How does a protein grip a surface where oily side chains lie among charged ones? It must cover the hydrophobic groups without leaving a charge stripped of water and short of a partner. That is the problem facing a nanobody at this site on a YcfA family protein from Halobacteria.

The target sequence, possibly one domain of the protein: MAKGTFSGKEIVKVMVNSGIYEWDRTNGDHAILRWEPPADHDSDARTVPVPLHDEVNMGTLRSIAEQAGAKDFDEFCAWIKRNR

The starting nanobody: QVQLVESGGGLVQAGGSLRLSCAASGRNSSDYSMGWFRQAPGKEREIVGAISPFVDITYYADSVRGRVTISRDYAQNTVYLQMNSLKPEDTAVYYCAAAKRGIDLYRGNIDDIDYWGQGTQVTVSS

Folding the sequences together gives this model.
Amino acid sequence: MAKGTFSGKEIVKVMVNSGIYEWDRTNGDHAILRWEPPADHDSDARTVPVPLHDEVNMGTLRSIAEQAGAKDFDEFCAWIKRNR
Amino acid sequence: QVQLVESGGGLVQAGGSLRLSCAASGRNSSDYSMGWFRQAPGKEREIVGAISPFVDITYYADSVRGRVTISRDYAQNTVYLQMNSLKPEDTAVYYCAAAKRGIDLYRGNIDDIDYWGQGTQVTVSS
């Protein structure tokens, strides 16, 4: 279990650099990330708001992971840590 | 540095099922989006389906939708393609593919794929 904190910028960076999610817009102090499936895709579009705080608390991080479709929170955190 | 090894191909009758496996190895290989492409003789290589790392976004080409399921086992670093209700037109060499940028995989951009497996033949007879 990673017992650290991530900034919102770090989370956005990793998710966008994966080429899966794109930055759609900024809404207040949140980046709005979006998965827009290509035409004829059978998956649903997803929208993931990420607060742009210097430290994203654990509850918010779990919510981001869940909205992003992560099956394993610890693996999601490890993914962010490896690629931040 | 990522290596992809496919297995599970073979001869199967129409209406049958087959499960392909792609074992990935190498540094940070689990961070890649992975997928399956296929190529029939005289045709261009085409995407079959794809799955993202850790956020479980899946894609299936229209020609196979409803008949295939892609899944990923992170402990074994392996991606599976379960194919059901197989048709003779599914006959092809099936290739495992990995891309660091997931969108390149989901759009089927074969020139932007970072790693390919050797391919495994699937033959569906009448």
């Amino acid at each position: 279990m990673a017992k650290g904190t991530f900034s919102g910028k770090e989370i956005v960076k990793v998710m966008v650099n994966s080429g899966i999610y794109e930055w759609d817009r900024t809404n207040g102090d949140h980046a709005i990330l979006r998965w827009e499936p290509p035409a004829d895709h059978d998956s649903d579009a997803r929208t993931v708001p990420v607060p742009l705080h210097d430290e994203v608390n654990m509850g918010t991080l779990r919510s981001i992971a869940e909205q992003a479709g992560a099956k394993d929170f610890d693996e999601f955190c490890a993914w962010i840590k490896r690629n931040r | 540095q990522v290596q992809l090894v496919e297995s599970g191909g073979g001869l199967v009758q129409a209406g049958g099922s087959l499960r392909l496996s792609c074992a990935a190895s190498g540094r940070n290989s689990s961070d890649y989006s992975m997928g399956w492409f296929r190529q029939a003789p005289g045709k261009e290589r085409e995407i079959v389906g794809a799955i993202s790392p850790f956020v479980d976004i899946t894609y299936y080409a229209d020609s196979v939708r409803g008949r295939v399921t892609i899944s990923r086992d992170y402990a074994q670093n392996t991606v599976y393609l379960q194919m059901n209700s197989l048709k003779p037109e599914d006959t092809a060499v099936y290739y495992c593919a990995a891309a660091k940028r997931g969108i390149d995989l989901y759009r089927g951009n074969i020139d932007d794929i970072d790693y390919w497996g050797q391919g495994t033949q699937v033959t569906v007879s009448s």

All structures and effects on binding here are a model's predictions, presumably reasonable but not measured. Each step mutates the best design so far, called the parent. Numbering runs sequentially along each chain, and CDR1 to CDR3 are the nanobody's binding loops.

## Step 1: F54K

Problem: Binder F54, in CDR2, rests against target E75 and W79. Does F54K strengthen the predicted hold on the target?

Solution: No, predicted binding gets weaker, and the parent stays. The variant cannot be placed with confidence. A flexible, charged lysine probably makes a poorer partner for tryptophan than a flat ring does.

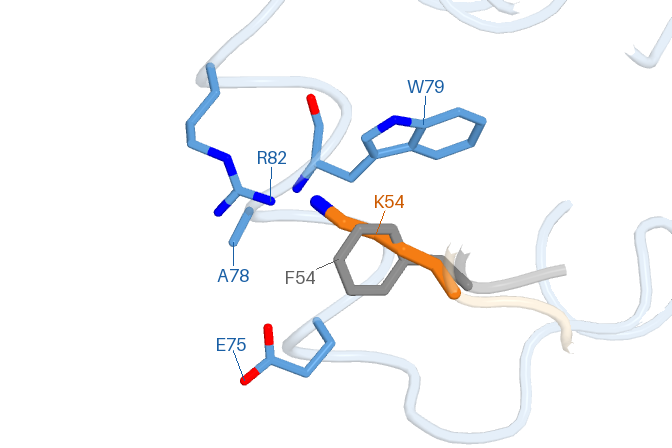
F54K laid onto the parent's pose, with the old side chain gray, the new one orange, and target E75, A78, W79 and R82 blue. Only one of the repeated predictions is pictured each time, with dashes for its possible hydrogen bonds; only those that persist from model to model count as bonds in the text.

## Step 2: G102D

Problem: Binder G102, in CDR3, shares a backbone hydrogen bond with target S18. Is predicted binding better after G102D, or not?

Solution: It is worse, and no reliable pose emerges. One possible cost is bringing a carboxylate near hydrophobic target I20 and W35.

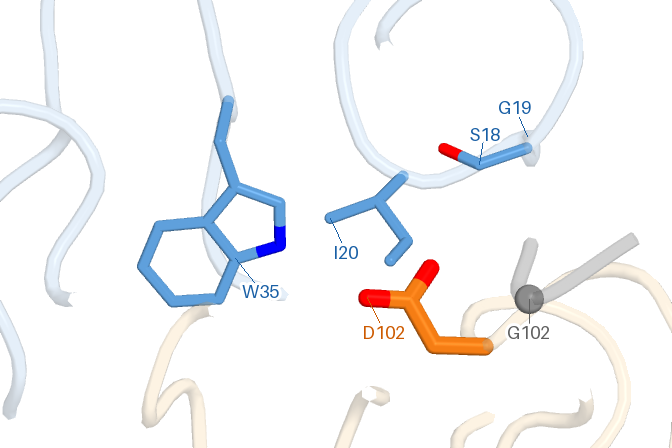
G102D with target S18, G19, I20 and W35.

## Step 3: S52I

Problem: Binder S52, in CDR2, lies against target I20. Does S52I sort as a stronger binder, a weaker binder, or no change?

Solution: A far weaker binder in the prediction, with an uncertain pose. Pairing two isoleucines sounds attractive, but serine's place may have no room for a branched side chain.

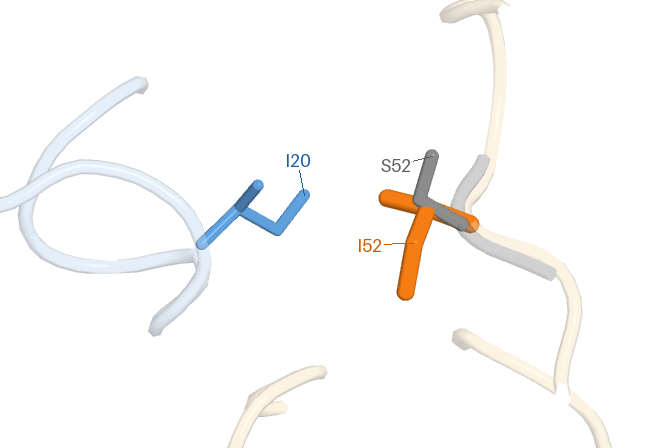
S52I with target I20.

## Step 4: S30D

Problem: Binder S30, in CDR1, only brushes target R82. Does S30D retain less predicted affinity than the parent?

Solution: Yes, it retains less. A nearby opposite charge does not guarantee a useful salt bridge, and without a trustworthy pose the cause stays open.

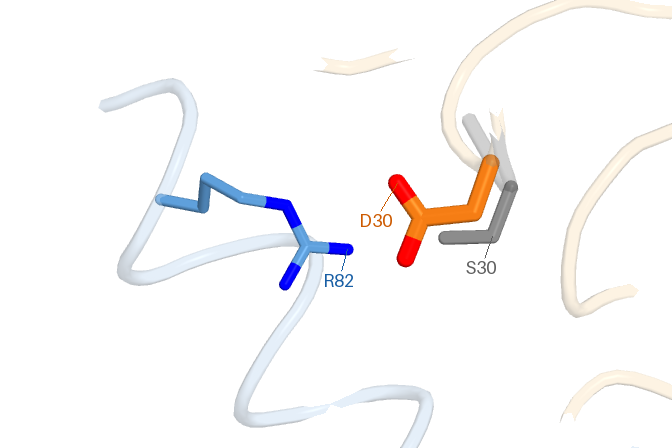
S30D with target R82.

## Step 5: R101Y

Problem: Binder R101, in CDR3, grazes target N17, S18 and G19. Which tag fits R101Y: better, worse or tie?

Solution: Worse, as computed. The model cannot settle on a placement, and arginine's faint contacts do not explain the loss.

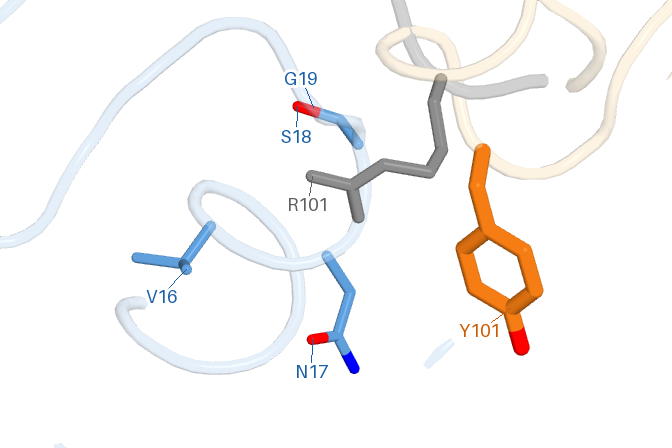
R101Y with target V16, N17, S18 and G19.

## Step 6: R101L

Problem: R101L puts an aliphatic side chain at the same light contact with target N17 to G19. Does it strengthen the modelled hold?

Solution: No, modelled binding weakens, again with no dependable pose. Since both replacements lose, arginine's charge or flexibility may help this version of the loop.

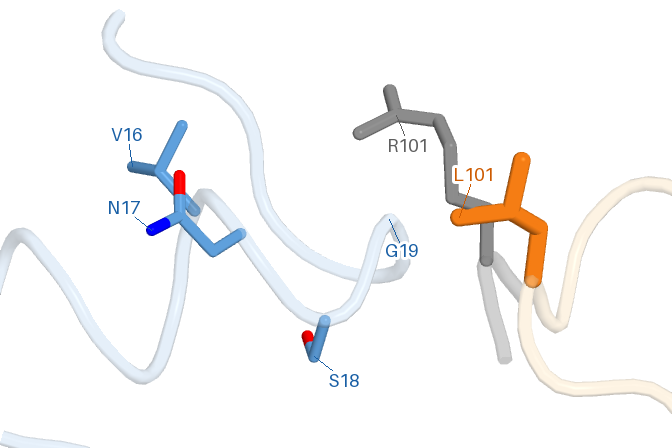
R101L with target V16, N17, S18 and G19.

## Step 7: G102Y

Problem: Binder G102 meets target S18 through its backbone alone. Is predicted binding better after G102Y, or not?

Solution: Better, yes, and this becomes the parent. Y102 keeps the backbone bond, packs against target I20, W35 and H41, and hydrogen-bonds to that histidine. Binder D31 and Y106 also gain contacts, while P53, I57 and R65 lose some. The ring probably covers hydrophobic surface that glycine cannot reach and aspartate does not suit.

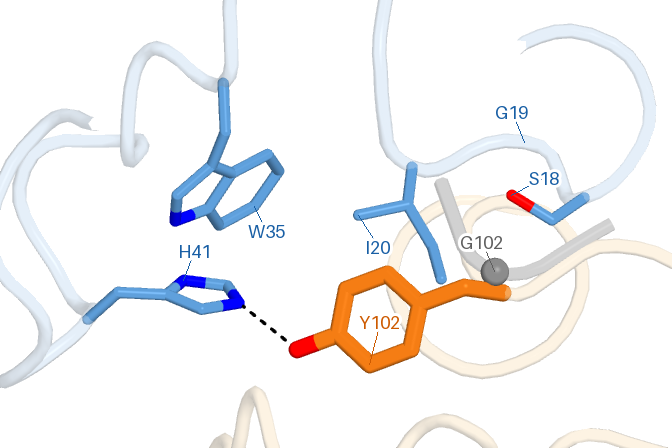
G102Y with target S18, I20, W35 and H41.

## Step 8: Y102Q

Problem: Binder Y102 now spans target S18, I20, W35 and H41. Which bin takes Y102Q: stronger, weaker or no change?

Solution: Weaker, by prediction, so tyrosine stays. Glutamine only skims target S18, G19 and I20. Length and hydrogen-bonding ability apparently cannot replace an aromatic face.

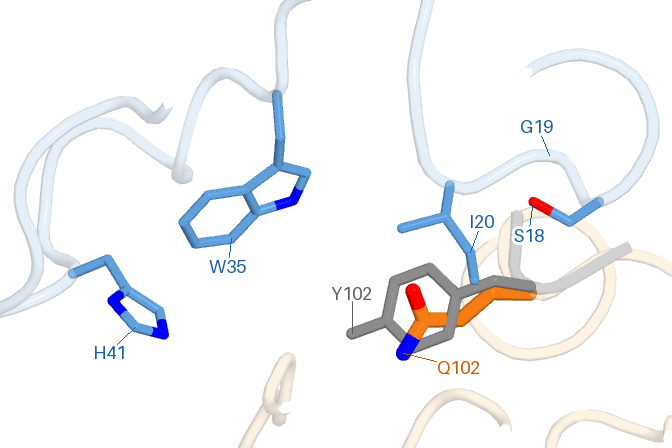
Y102Q with target S18, I20, W35 and H41.

## Step 9: I57S

Problem: Binder I57, in CDR2, presses on target W35 and R46. Does I57S retain less computed affinity than the parent?

Solution: Yes, less. Serine still touches target W35 and hydrogen-bonds to R46, but binder V55 loses its backbone bond to that arginine. The new bond probably cannot repay this loss and the smaller hydrophobic surface.

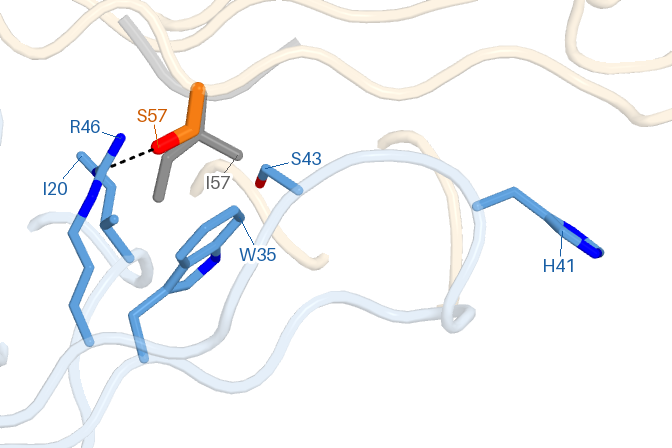
I57S with target I20, W35, H41 and R46.

## Step 10: Y59F

Problem: Binder Y59, in CDR2, leans on target D40 and H41. Is Y59F, which removes its hydroxyl, better, worse or a tie?

Solution: A predicted tie, so the parent keeps tyrosine. Phenylalanine touches the same residues, suggesting that the hydroxyl adds little.

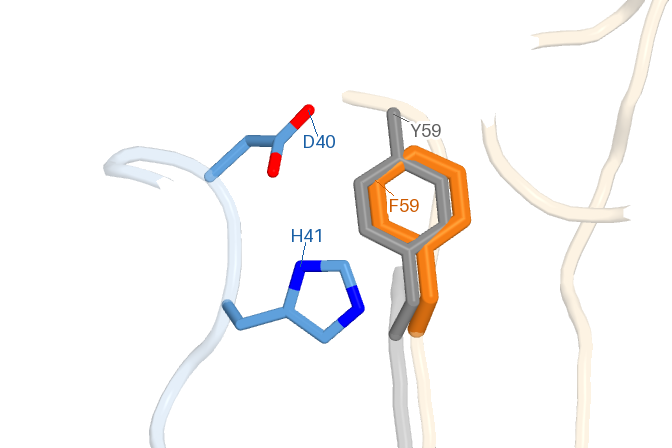
Y59F with target D40 and H41.

## Step 11: Y59Q

Problem: Y59Q takes the binder's ring away from target D40 and H41. Does it strengthen the predicted hold?

Solution: No, predicted binding gets weaker. Glutamine contacts target P38 and H41, while binder R65 loses its bonds to target D40 and D42, and binder Y102 its bond to target H41. The ring may help organize these neighbours.

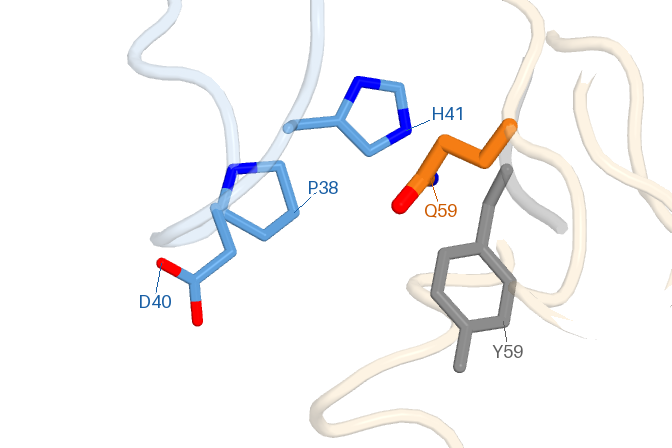
Y59Q with target P38, D40 and H41.

## Step 12: R107L

Problem: Binder R107, in CDR3, scarcely reaches target P38. Is modelled binding better after R107L, or not?

Solution: It is worse. Leucine makes no lasting target contact, and binder Y102 loses its hydrogen bond, and Y106 its packing, with target H41. Arginine may act indirectly by supporting the loop's shape.

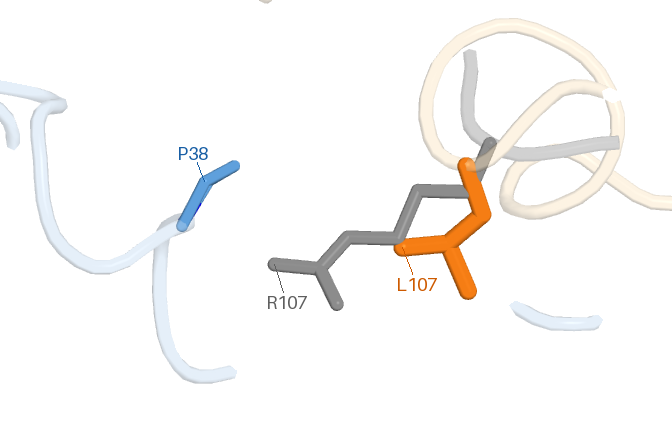
R107L with target P38.

## Step 13: R101L

Problem: In the parent carrying Y102, binder R101 rests on target S18. Where does R101L sort now: stronger, weaker or no change?

Solution: No appreciable change in the prediction, so arginine stays. Leucine grazes target N17 and S18. Among other shifts, binder Y102 loses its backbone bond to target S18, while binder S30 gains a hydrogen bond to target R82. The contrast with step 6 suggests that a mutation's cost depends on its neighbours.

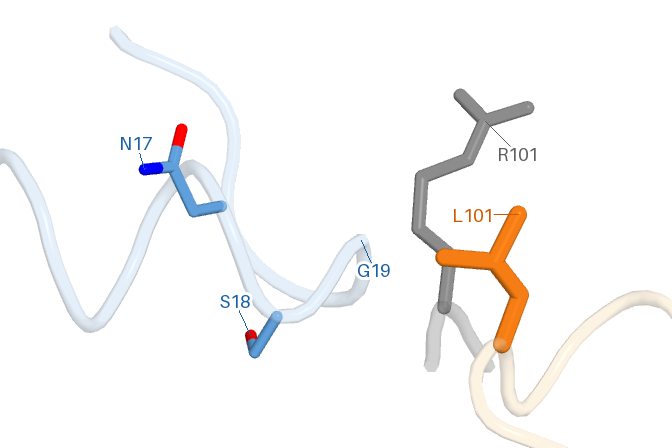
R101L with target N17, S18 and G19.

## Step 14: S52V

Problem: Binder S52 still sits against target I20. Does S52V retain less predicted affinity than the parent?

Solution: Yes, it retains less. Valine keeps that contact, but binder V55 loses its packing on target I20 and its backbone bond to target R46. As with isoleucine, branched bulk probably disturbs CDR2.

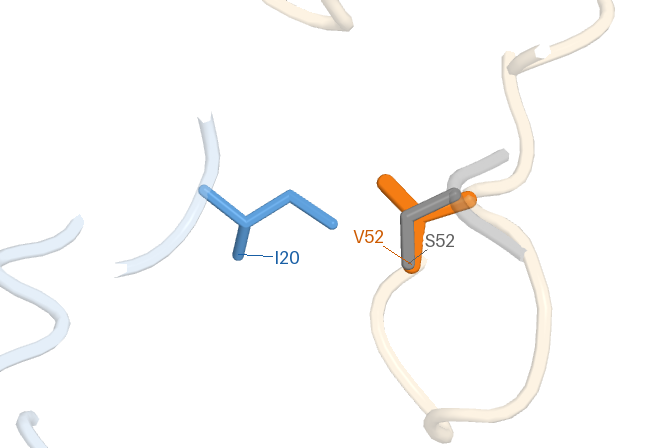
S52V with target I20.

## Step 15: D31E

Problem: Binder D31, in CDR1, touches target W79, forms a salt bridge with R82 and hydrogen-bonds to N83. How should D31E be tagged: better, worse or tie?

Solution: Far worse in the model, with no convincing pose. The charge is unchanged, so the extra methylene probably spoils a precise geometry.

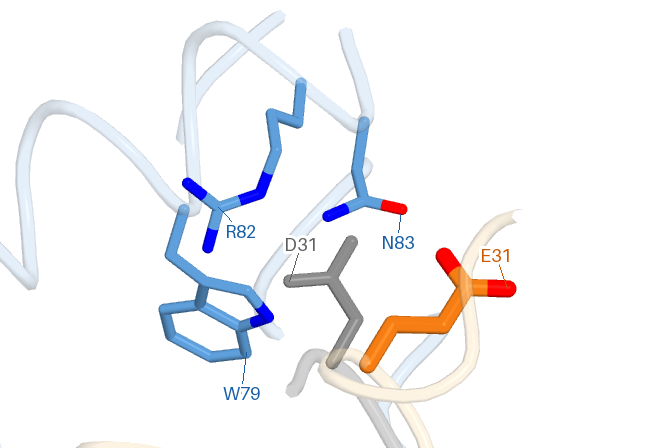
D31E with target W79, R82 and N83.

## Step 16: Y106F

Problem: Binder Y106, in CDR3, lies against target P38 and H41. Does Y106F strengthen the predicted hold?

Solution: Yes, predicted binding strengthens, and this becomes the parent. F106 packs only on target H41, so the contacts do not explain the gain. Perhaps it avoids the cost of partly burying an unpaired hydroxyl.

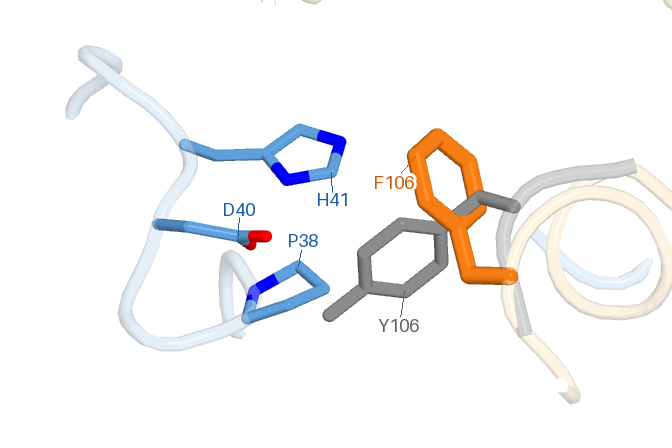
Y106F with target P38, D40 and H41.

## Step 17: D56T

Problem: Binder D56, in CDR2, forms a salt bridge with target K71, and its backbone bonds to target R46 and G69. Is computed binding better after D56T, or not?

Solution: Not better; about unchanged, and aspartate stays. Threonine keeps the bond to target R46 and packs on K71, without the salt bridge or the G69 bond. The charge pair may be worth little, as is common where water competes.

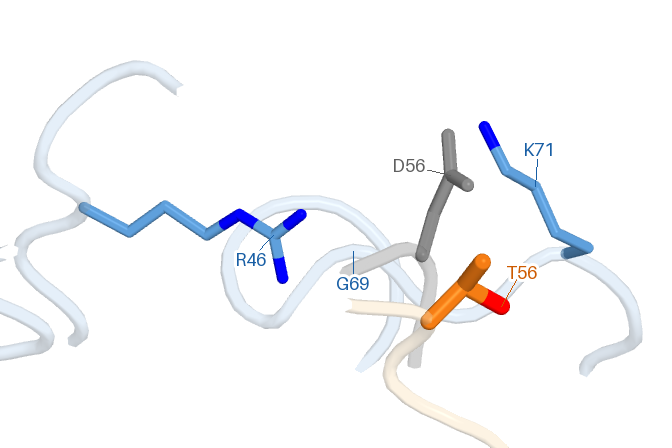
D56T with target R46, G69 and K71.

## Step 18: V55L

Problem: Binder V55, in CDR2, touches target I20, A68 and G69. Does V55L belong under stronger, weaker or no change?

Solution: Stronger, as predicted, and it is carried forward. Leucine contacts target I20, Y21, A68, A70, F76 and W79, and its backbone bonds to R46. Binder I57 also gains packing on target I20 and R46. The longer side chain probably fills this hydrophobic pocket more completely.

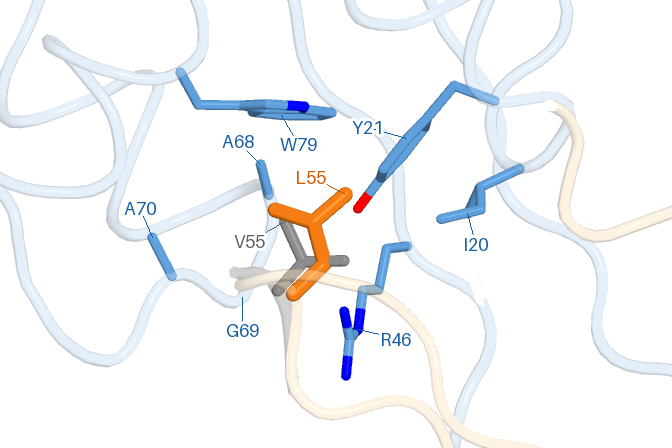
V55L with target I20, Y21, R46, A68, A70 and W79.

## Step 19: I103T

Problem: Binder I103, in CDR3, pairs its backbone with that of target G19. Does I103T retain less expected affinity than the parent?

Solution: Yes, less, so isoleucine stays. Threonine hardly meets target G19. Binder L55 and D56 lose their backbone bonds to target R46, and the salt bridge to target K71 goes too. Isoleucine may help hold its own backbone in position.

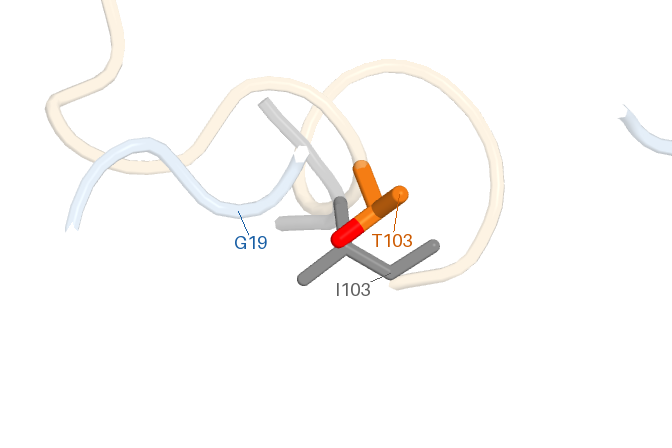
I103T with target G19.

## The resulting design

The best design carries G102Y, Y106F and V55L. It is predicted to bind far better than the start, with moderate confidence in the modelled interface.

Its sequence: QVQLVESGGGLVQAGGSLRLSCAASGRNSSDYSMGWFRQAPGKEREIVGAISPFLDITYYADSVRGRVTISRDYAQNTVYLQMNSLKPEDTAVYYCAAAKRYIDLFRGNIDDIDYWGQGTQVTVSS

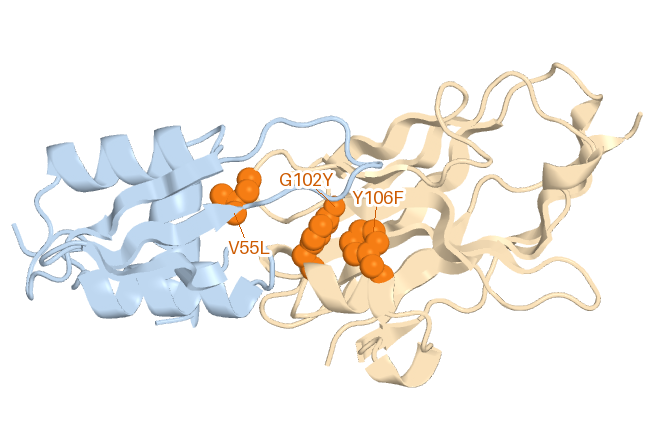
The whole final complex, with the target pale blue, the binder pale orange, and binder L55, Y102 and F106 as orange spheres.

## What this target wants

The predictions favor well-fitted hydrophobic groups on CDR2 and CDR3. Leucine at binder position 55 suits the pocket around target I20, Y21, F76 and W79, while tyrosine at 102 reaches target I20, W35 and H41. Around them, the binder does best with phenylalanine at 54 and 106, isoleucine at 57 and 103, and an aromatic ring at 59.

The favored polar contacts join binder D31 to target R82 and N83, the CDR2 backbone to target R46, and the CDR3 backbone to target S18 and G19. Charge appears optional at binder position 56, and at 101 once Y102 is present.

In the binder, the predictions argue against branched bulk at 52, a longer acid at 31, aspartate at 30 or 102, leucine in place of R107, and trading the hydrophobic side chains of the interface for polar ones.